# Designing a minibinder against a plant heme peroxidase family protein

The target is a plant heme peroxidase family profile domain-containing protein from Mesangiospermae.

Target sequence: MALPVVDTDYLKEIDKARRHLRALIAYKNCAPIMLRLAWHDAGTYDKNTKTGGPNGSIRNEEEYSHGANNGLKIAINFCEELKAKVPKISYADLYQLAGVVAVEVTGGPSIDFVPGRKDSNISPKEGRLPDAKLGLFHVLPDLMITIVHNAVYHFINFISCS

Starting binder: SKQEEALEEIEKFVATGKPDEKKFMELKKKAKKLHKEKPNEEFRKEVIALFLVYDALIGKTNSNPLEIFD

Computed backbone of the complex, before any changes:
Amino acid sequence: MALPVVDTDYLKEIDKARRHLRALIAYKNCAPIMLRLAWHDAGTYDKNTKTGGPNGSIRNEEEYSHGANNGLKIAINFCEELKAKVPKISYADLYQLAGVVAVEVTGGPSIDFVPGRKDSNISPKEGRLPDAKLGLFHVLPDLMITIVHNAVYHFINFISCS
Amino acid sequence: SKQEEALEEIEKFVATGKPDEKKFMELKKKAKKLHKEKPNEEFRKEVIALFLVYDALIGKTNSNPLEIFD
Repeated sequence: MALPVVDTDYLKEIDKARRHLRALIAYKNCAPIMLRLAWHDAGTYDKNTKTGGPNGSIRNEEEYSHGANNGLKIAINFCEELKAKVPKISYADLYQLAGVVAVEVTGGPSIDFVPGRKDSNISPKEGRLPDAKLGLFHVLPDLMITIVHNAVYHFINFISCS
Repeated sequence: SKQEEALEEIEKFVATGKPDEKKFMELKKKAKKLHKEKPNEEFRKEVIALFLVYDALIGKTNSNPLEIFD
């Protein structure tokens, strides 16, 4: 799905959100749950129906109550606190940015972040998230591109599919 | 190289999606040793990302993956 171009004021909001996320994740040591939040919001994409995907819908109680999302309310609540400070950012972008920052603040690779995701209030049916045995290798490509570098990205996304 | 082989081993381990703390600690020690023997920043960053992915997959709320290479 193509992301729209965003204006300069929104880019400033993204920069502010990034700084708040760096502080929060460093203080709470919550990088794993923030990465998981980004992953689980994005991982519901169904190419056949073009529904789900990184749209912030995981904030809905019906969705964060899915068994695969157990425990993610903690990260959703952290993001609510940030949303109050950076109100222009979409939930969709905030969750993906949280995943990017989680990798960066823990000493992982630098990841380019592409903004412009739009929020949805429509949650997909339970069961779209990959089985734990299939792991992270089935997350959407642009999430994996932003989180992982060359070797790790290619191995996780493409070796598991072949 | 031994570092490339270790990355493949870690990637396969993480891909199983199964918690295995003993194997996780073995792979941490292996990565730390290989980096100490031949410092390689790209290897270090990729290992950190993979272990963070593992922590996320198994549902950890908190971790400090920087400790791997202290």

All structures and binding outcomes here are computed predictions rather than measurements.

## Mutant 1

I'm tempted to drop E11K + P19A + T61P + E67K from the panel. Would that mean missing a better binder? No, predicted binding declines, and the starting design remains the running best.

Of these binder residues, only T61 has a steady contact beforehand, with the target's I33. The mutant has no reliable pose. Proline may constrain the loop at 61 awkwardly, but the other substitutions could also be responsible.

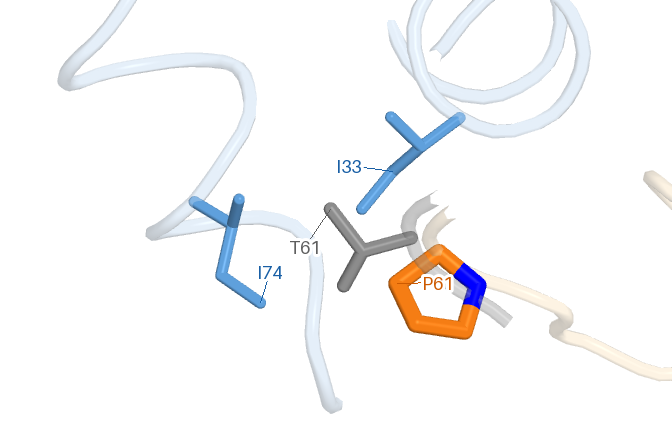
T61P near the target's I33 and I74, with the old side chain gray, the new one orange and target residues blue. In every panel, a dashed line is a polar contact in that particular model; the discussion ignores those that don't recur across predictions.

## Mutant 2

Would K12L + K45Y make the binder better? Probably not; the prediction is far worse.

Binder K12 has no steady partner, while K45, in helix 3, lies against the target's G108 and P109. The mutant cannot be placed with confidence. A broad tyrosine ring may fit this target loop less easily than a flexible lysine.

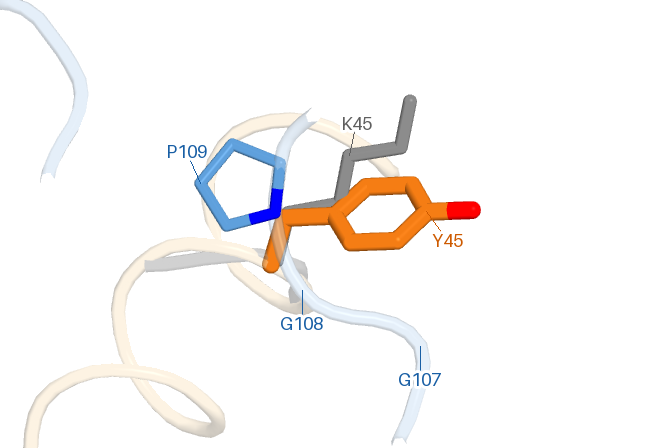
K45Y laid onto the earlier pose, beside the target's G107, G108 and P109.

## Mutant 3

I'd welcome your opinion on whether E11K + T61E pushes affinity up or down. Up, by the prediction, and this becomes the running best.

Binder position 11 has no steady contact before or after. At 61, threonine's contact with the target's I33 gives way to a light brush along target residues 29–33 and I74. Glutamate reaches farther, but such faint contacts do not explain the gain.

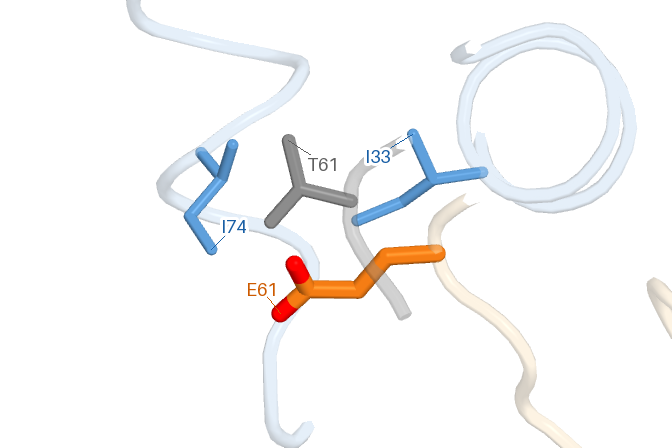
T61E with the target's I33 and I74.

## Mutant 4

Would skipping E46G + L52Q cost us a better binder? No, predicted binding falls sharply.

Binder L52 nestles among the target's A31, P32, L35 and V103, whereas E46 only grazes target Y153. No dependable pose remains. Glutamine brings a polar amide to a hydrophobic patch, and glycine can weaken helix 3, so either could do harm.

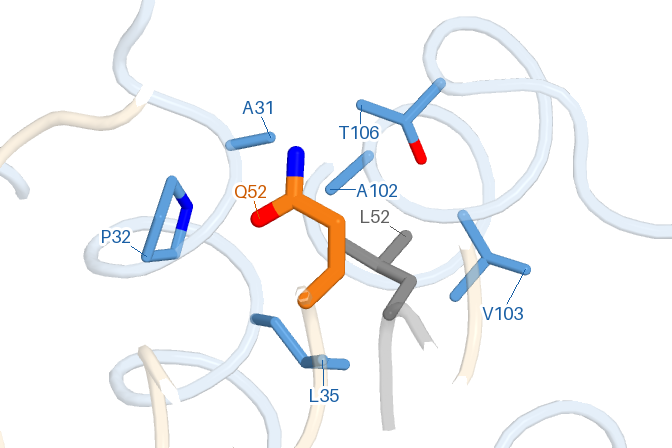
L52Q among the target's A31, P32, L35, A102, V103 and T106.

## Mutant 5

Would E46L + L57H + L66K improve the binder? Probably, yes. It is predicted to bind better and becomes the running best.

Binder L46 rests on the target's V152, a nonpolar match that glutamate was not making in the previous design. H57 keeps leucine's contacts with target W39 and M144 and adds L136. K66, like leucine, lies against target T106, and binder E61 settles onto target I74. Broader packing plausibly helps, though the credit is shared.

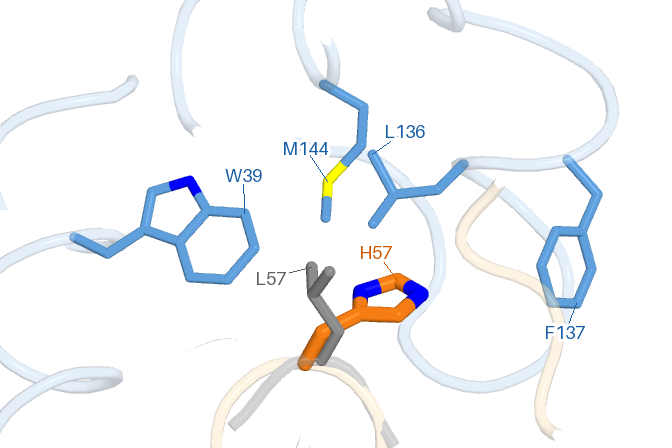
L57H with the target's W39, L136, F137 and M144.

## Mutant 6

Does L46I + L52W + E61F move affinity up or down? Far down, in the prediction.

These substitutions disturb binder L46 on the target's V152, L52 in the patch around target L35, and E61 against target I33 and I74. The resulting pose is too uncertain to read. Tryptophan may be too large for leucine's niche, although it is not tested alone.

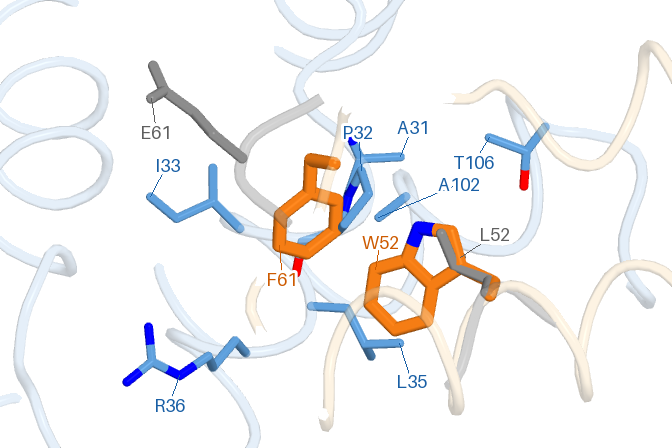
L52W and E61F laid onto the earlier pose, near the target's P32, I33, L35 and A102.

## Mutant 7

Suppose I leave out P19K + K45Q + K60V + E61S. Am I missing a better binder? No, it is expected to bind less well.

Binder Q45 preserves the contacts with the target's G108 and P109, and V60 skims target P32 and I33 as lysine did. However, K19 loses proline's contact with target F137, and the short S61 keeps target I33 but no longer reaches I74. These losses may account for the decline.

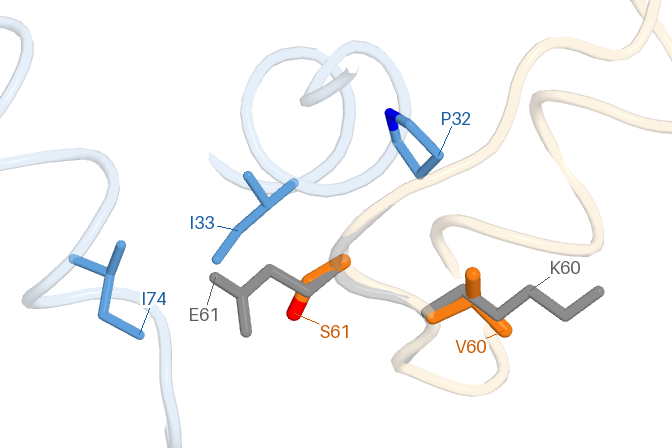
E61S and K60V beside the target's P32, I33 and I74.

## Mutant 8

Would L46Q + H57L + E61K make the binder better? Probably not; it looks worse in the model.

The polar binder Q46 lets go of the target's V152, and L57 keeps target W39 but loses L136 and M144. K61 still meets target I33 and I74 despite the reversed charge. The lost contacts suggest positions 46 and 57 as the cause, without clearing 61.

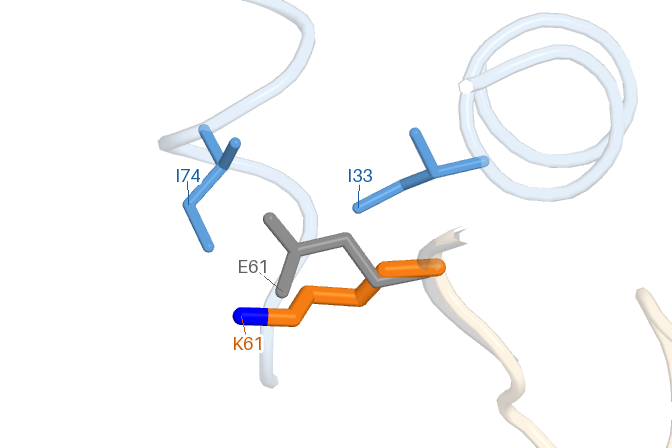
E61K with the target's I33 and I74.

## Mutant 9

Which way do you think K18P + A56N pushes affinity? Down, and the predicted drop is large.

Beforehand, binder K18 leans on the target's F137, and A56 fits against target P32, L35 and R36. No trustworthy pose emerges afterward. Asparagine may crowd alanine's space and is less suited to a helix, while proline could reshape the loop at 18.

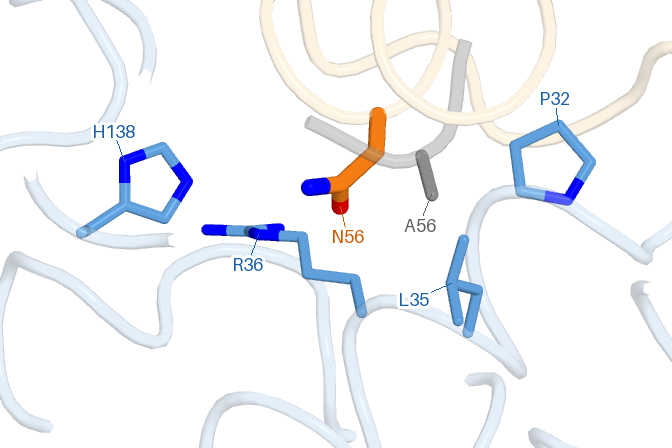
A56N beside the target's P32, L35, R36 and H138.

## Mutant 10

I'm inclined to drop G17M + A49I + D55I. Would a better binder go with it? No, modelled binding is much poorer.

Binder I49 presses on the target's V103, P109 and I147, where alanine only grazed P109. I55 keeps target P32, and M17 loses glycine's faint touch on target F137. The pose shifts, separating binder E61 from target I74 and costing binder N62 its packing on target N29 and its hydrogen bond to the K28 backbone. Extra bulk at 49 may lever the binder out of place.

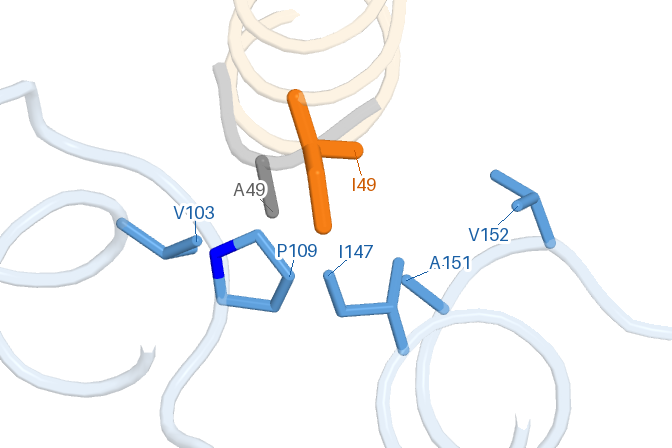
A49I among the target's V103, P109, I147, A151 and V152.

## Mutant 11

Is L7I + K11A + K18R + L50H an improvement? Probably not; predicted binding weakens.

Binder I7, A11 and H50 all brush the target's H149. Positions 11 and 50 still touch target V148 lightly, but 50 leaves V152. R18 gives up lysine's packing on target F137 for a slight touch on H138. The new contacts seem too faint to repay those losses.

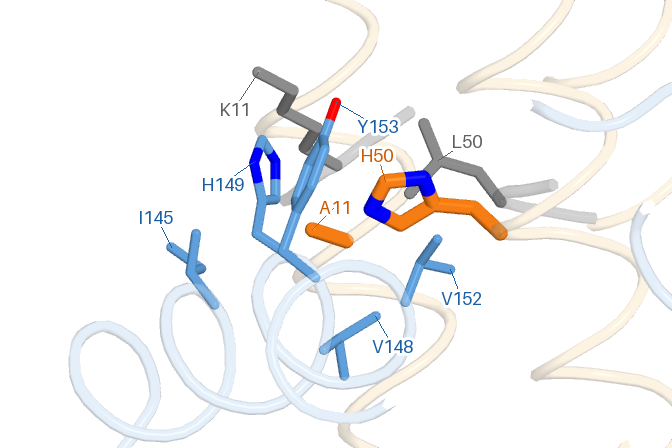
K11A and L50H near the target's V148, H149 and V152.

## Mutant 12

Do you expect P19V + L46M to raise affinity or lower it? Neither, it seems. The prediction is about the same, and the running best stays.

Binder V19 loses proline's contact with the target's F137, and M46 loses leucine's with target V152. Meanwhile, binder A15 gains a backbone hydrogen bond with target F137, which may compensate. Neither lost contact appears essential, which also tempers the explanations for mutants 7 and 8.

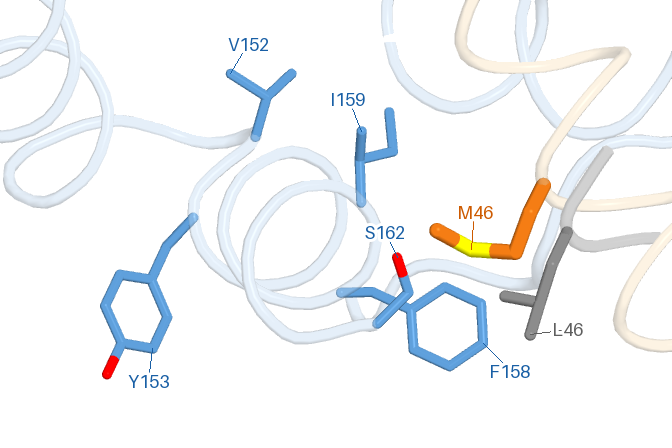
L46M near the target's V152, Y153 and F158.

## Mutant 13

I'm tempted to set aside A15T + F24A + P39K + N40D. Would I miss a better binder? Yes, keep it; predicted binding improves, making it the running best.

Binder A15 only skimmed the target's I145 and V148. T15 sits against V148 and forms backbone hydrogen bonds with target L136 and F137. Binder D40 newly grazes target F155, while positions 24 and 39 still have no steady partner. Threonine may seat the end of helix 1 better, though no mutant isolates it.

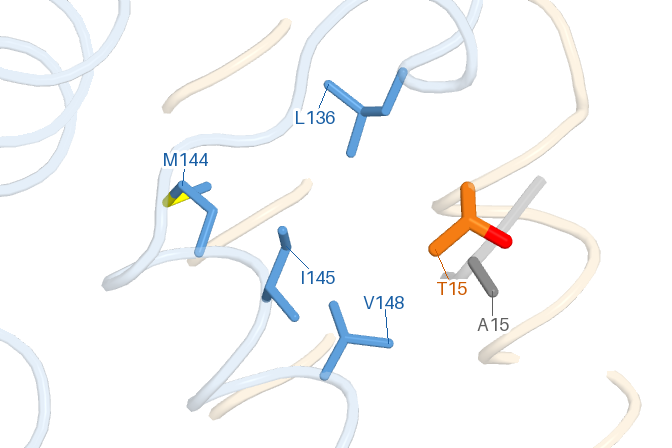
A15T with the target's L136, M144, I145 and V148.

## Mutant 14

Would G17A + P19Q + F43M + L52E give a better binder? Probably not; the computed result is far worse.

Binder G17 and P19 lightly touch the target loop at 132–135, F43 lies on target F155, and L52 fills the patch around target L35. The mutant finds no convincing pose. Burying a glutamate at 52 would be costly, and losing the ring at 43 could add to that.

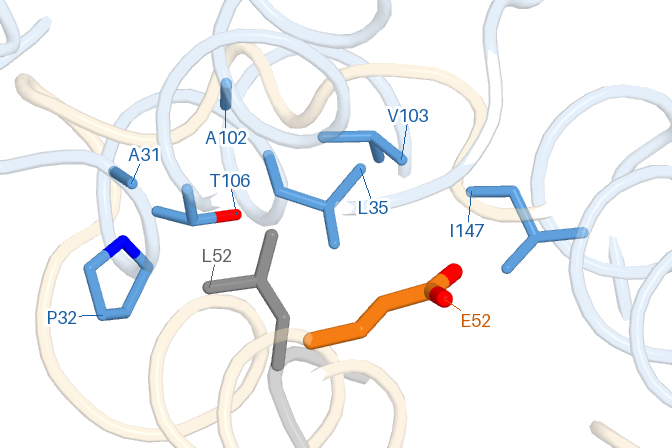
L52E laid onto the earlier pose, among the target's A31, P32, L35, A102 and V103.

## Mutant 15

What is your guess for D40N + L46R + A56M + S63K, affinity up or down? Steeply down, as modelled.

Binder M56 extends alanine's contacts to the target's W39, R46 moves from target A151 to F158, and N40 leaves target F155. K63 loses serine's backbone hydrogen bond with target N29. The pose shifts: binder T15 and A49 gain target F137 and F155, but L52, V53 and H57 lose target A102, M144 and W39, respectively. Methionine may be wedging helix 3 away.

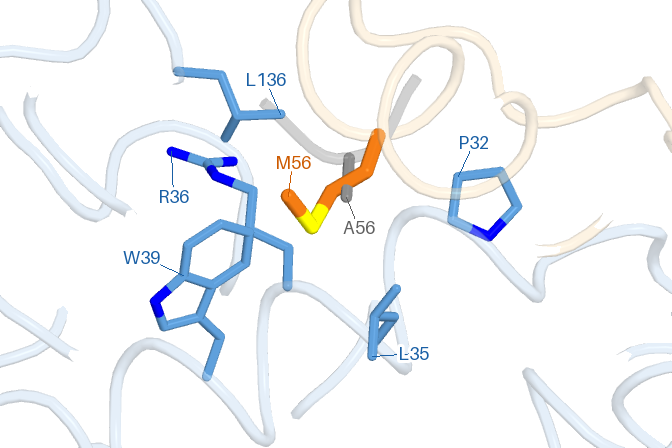
A56M against the target's P32, L35, R36, W39 and L136.

## Mutant 16

Would discarding L7W + P19E + L50D + V53M mean losing a better binder? No, predicted binding drops heavily.

In the running best, L7 meets the target's F155, L50 meets target A151, and V53 meets target M144 and I147, while P19 makes only faint contacts. The mutant's placement is unreliable. Aspartate is a poor partner for this nonpolar target helix, and the larger residues at 7 and 53 may crowd it.

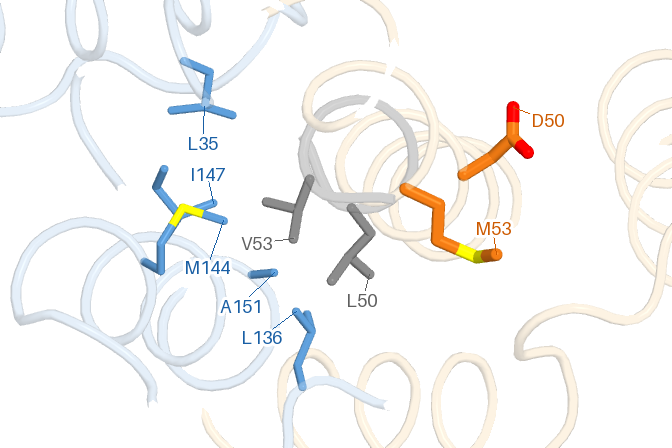
V53M and L50D laid onto the earlier pose, near the target's M144, I147 and A151.

## Mutant 17

Would S63T + P65W help the binder? Probably not; it is predicted to be weaker.

Binder T63 keeps the backbone hydrogen bond with the target's N29 and adds packing on target P32. W65 keeps proline's contact with target T106 and adds N29 and V105. Yet binder K66 loses target T106, and binder L52 trades target A102 for T106. The large ring may unsettle its neighbors.

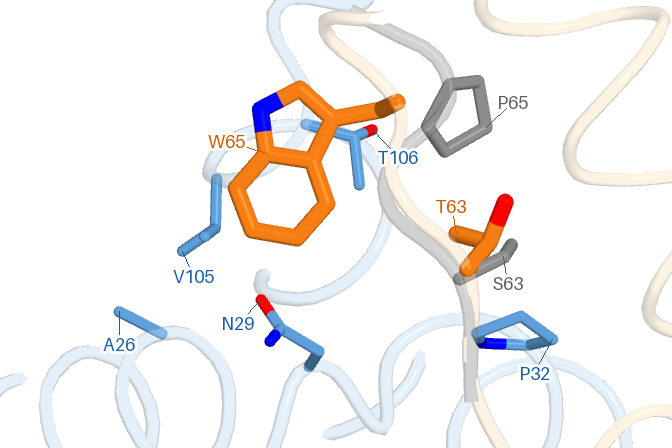
S63T and P65W beside the target's N29, P32, V105 and T106.

## Mutant 18

I'd value your view on L7T + D40P + E42D: does affinity rise or fall? It falls a long way, by the prediction.

Binder L7 lies against the target's F155, which D40 just brushes, and E42 has no steady partner. The mutant yields no secure pose. Threonine offers F155 less nonpolar surface, while proline and aspartate could disturb the start of helix 3.

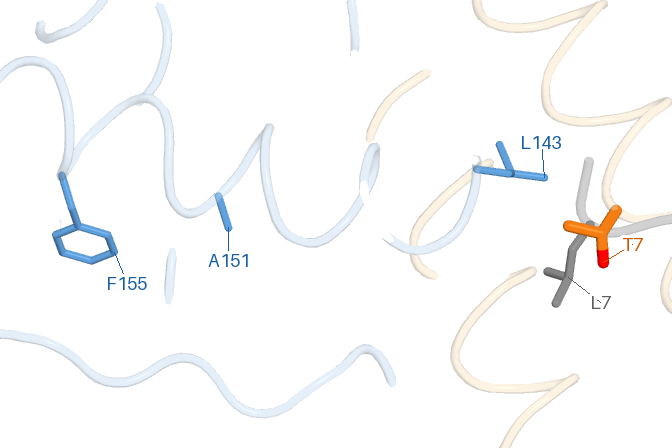
L7T near the target's L143, A151 and F155.

## What this target wants

The overall best is mutant 13, with a confidently modelled interface and far better predicted binding than the start. It carries E11K + A15T + F24A + P39K + N40D + E46L + L57H + T61E + L66K.

Final binder: SKQEEALEEIKKFVTTGKPDEKKAMELKKKAKKLHKEKKDEEFRKLVIALFLVYDAHIGKENSNPKEIFD

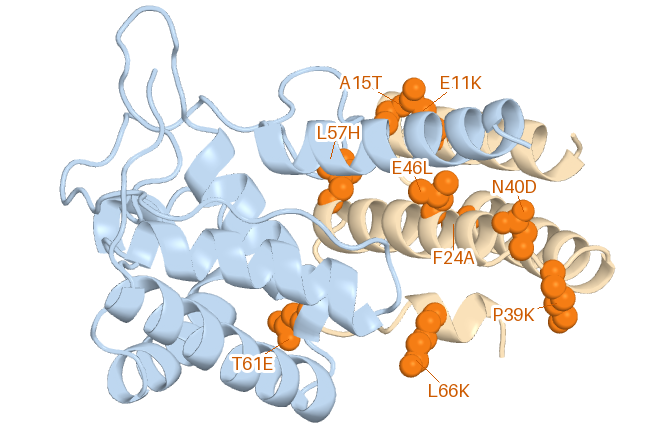
The final complex, with the target pale blue, the binder pale orange and side chains that differ from the start as orange spheres.

The predictions favor a closely fitted, mostly nonpolar face on binder helix 3. Leucine at 52 fills the patch of target A31, P32, L35, A102 and V103, and small alanines at 49 and 56 sit against target P109 and L35. Binder I48 covers target T106 and G107, V53 covers M144 and I147, and L46 and L50 cover A151. Histidine at 57 combines packing on target W39 and L136 with hydrogen bonds to the backbone of target A132 and L134.

Around this core, the predictions favor binder L7 and F43 against target F155, K11 along target V148 and V152, and T15 on V148 with its backbone bonded to target L136 and F137. The long binder E61 reaches target I33 and I74, N62 and S63 hydrogen-bond to the target backbone at K28 and N29, and P65 and K66 rest on target T106.

Because the substitutions come in groups, the warnings are inferences. The predictions disfavor polar or oversized residues at binder position 52, added bulk at 49, 56 and 65, and replacing the nonpolar partners of the target helix spanning M144 to F155 with charged ones. New contacts seem to help only when the existing fit survives.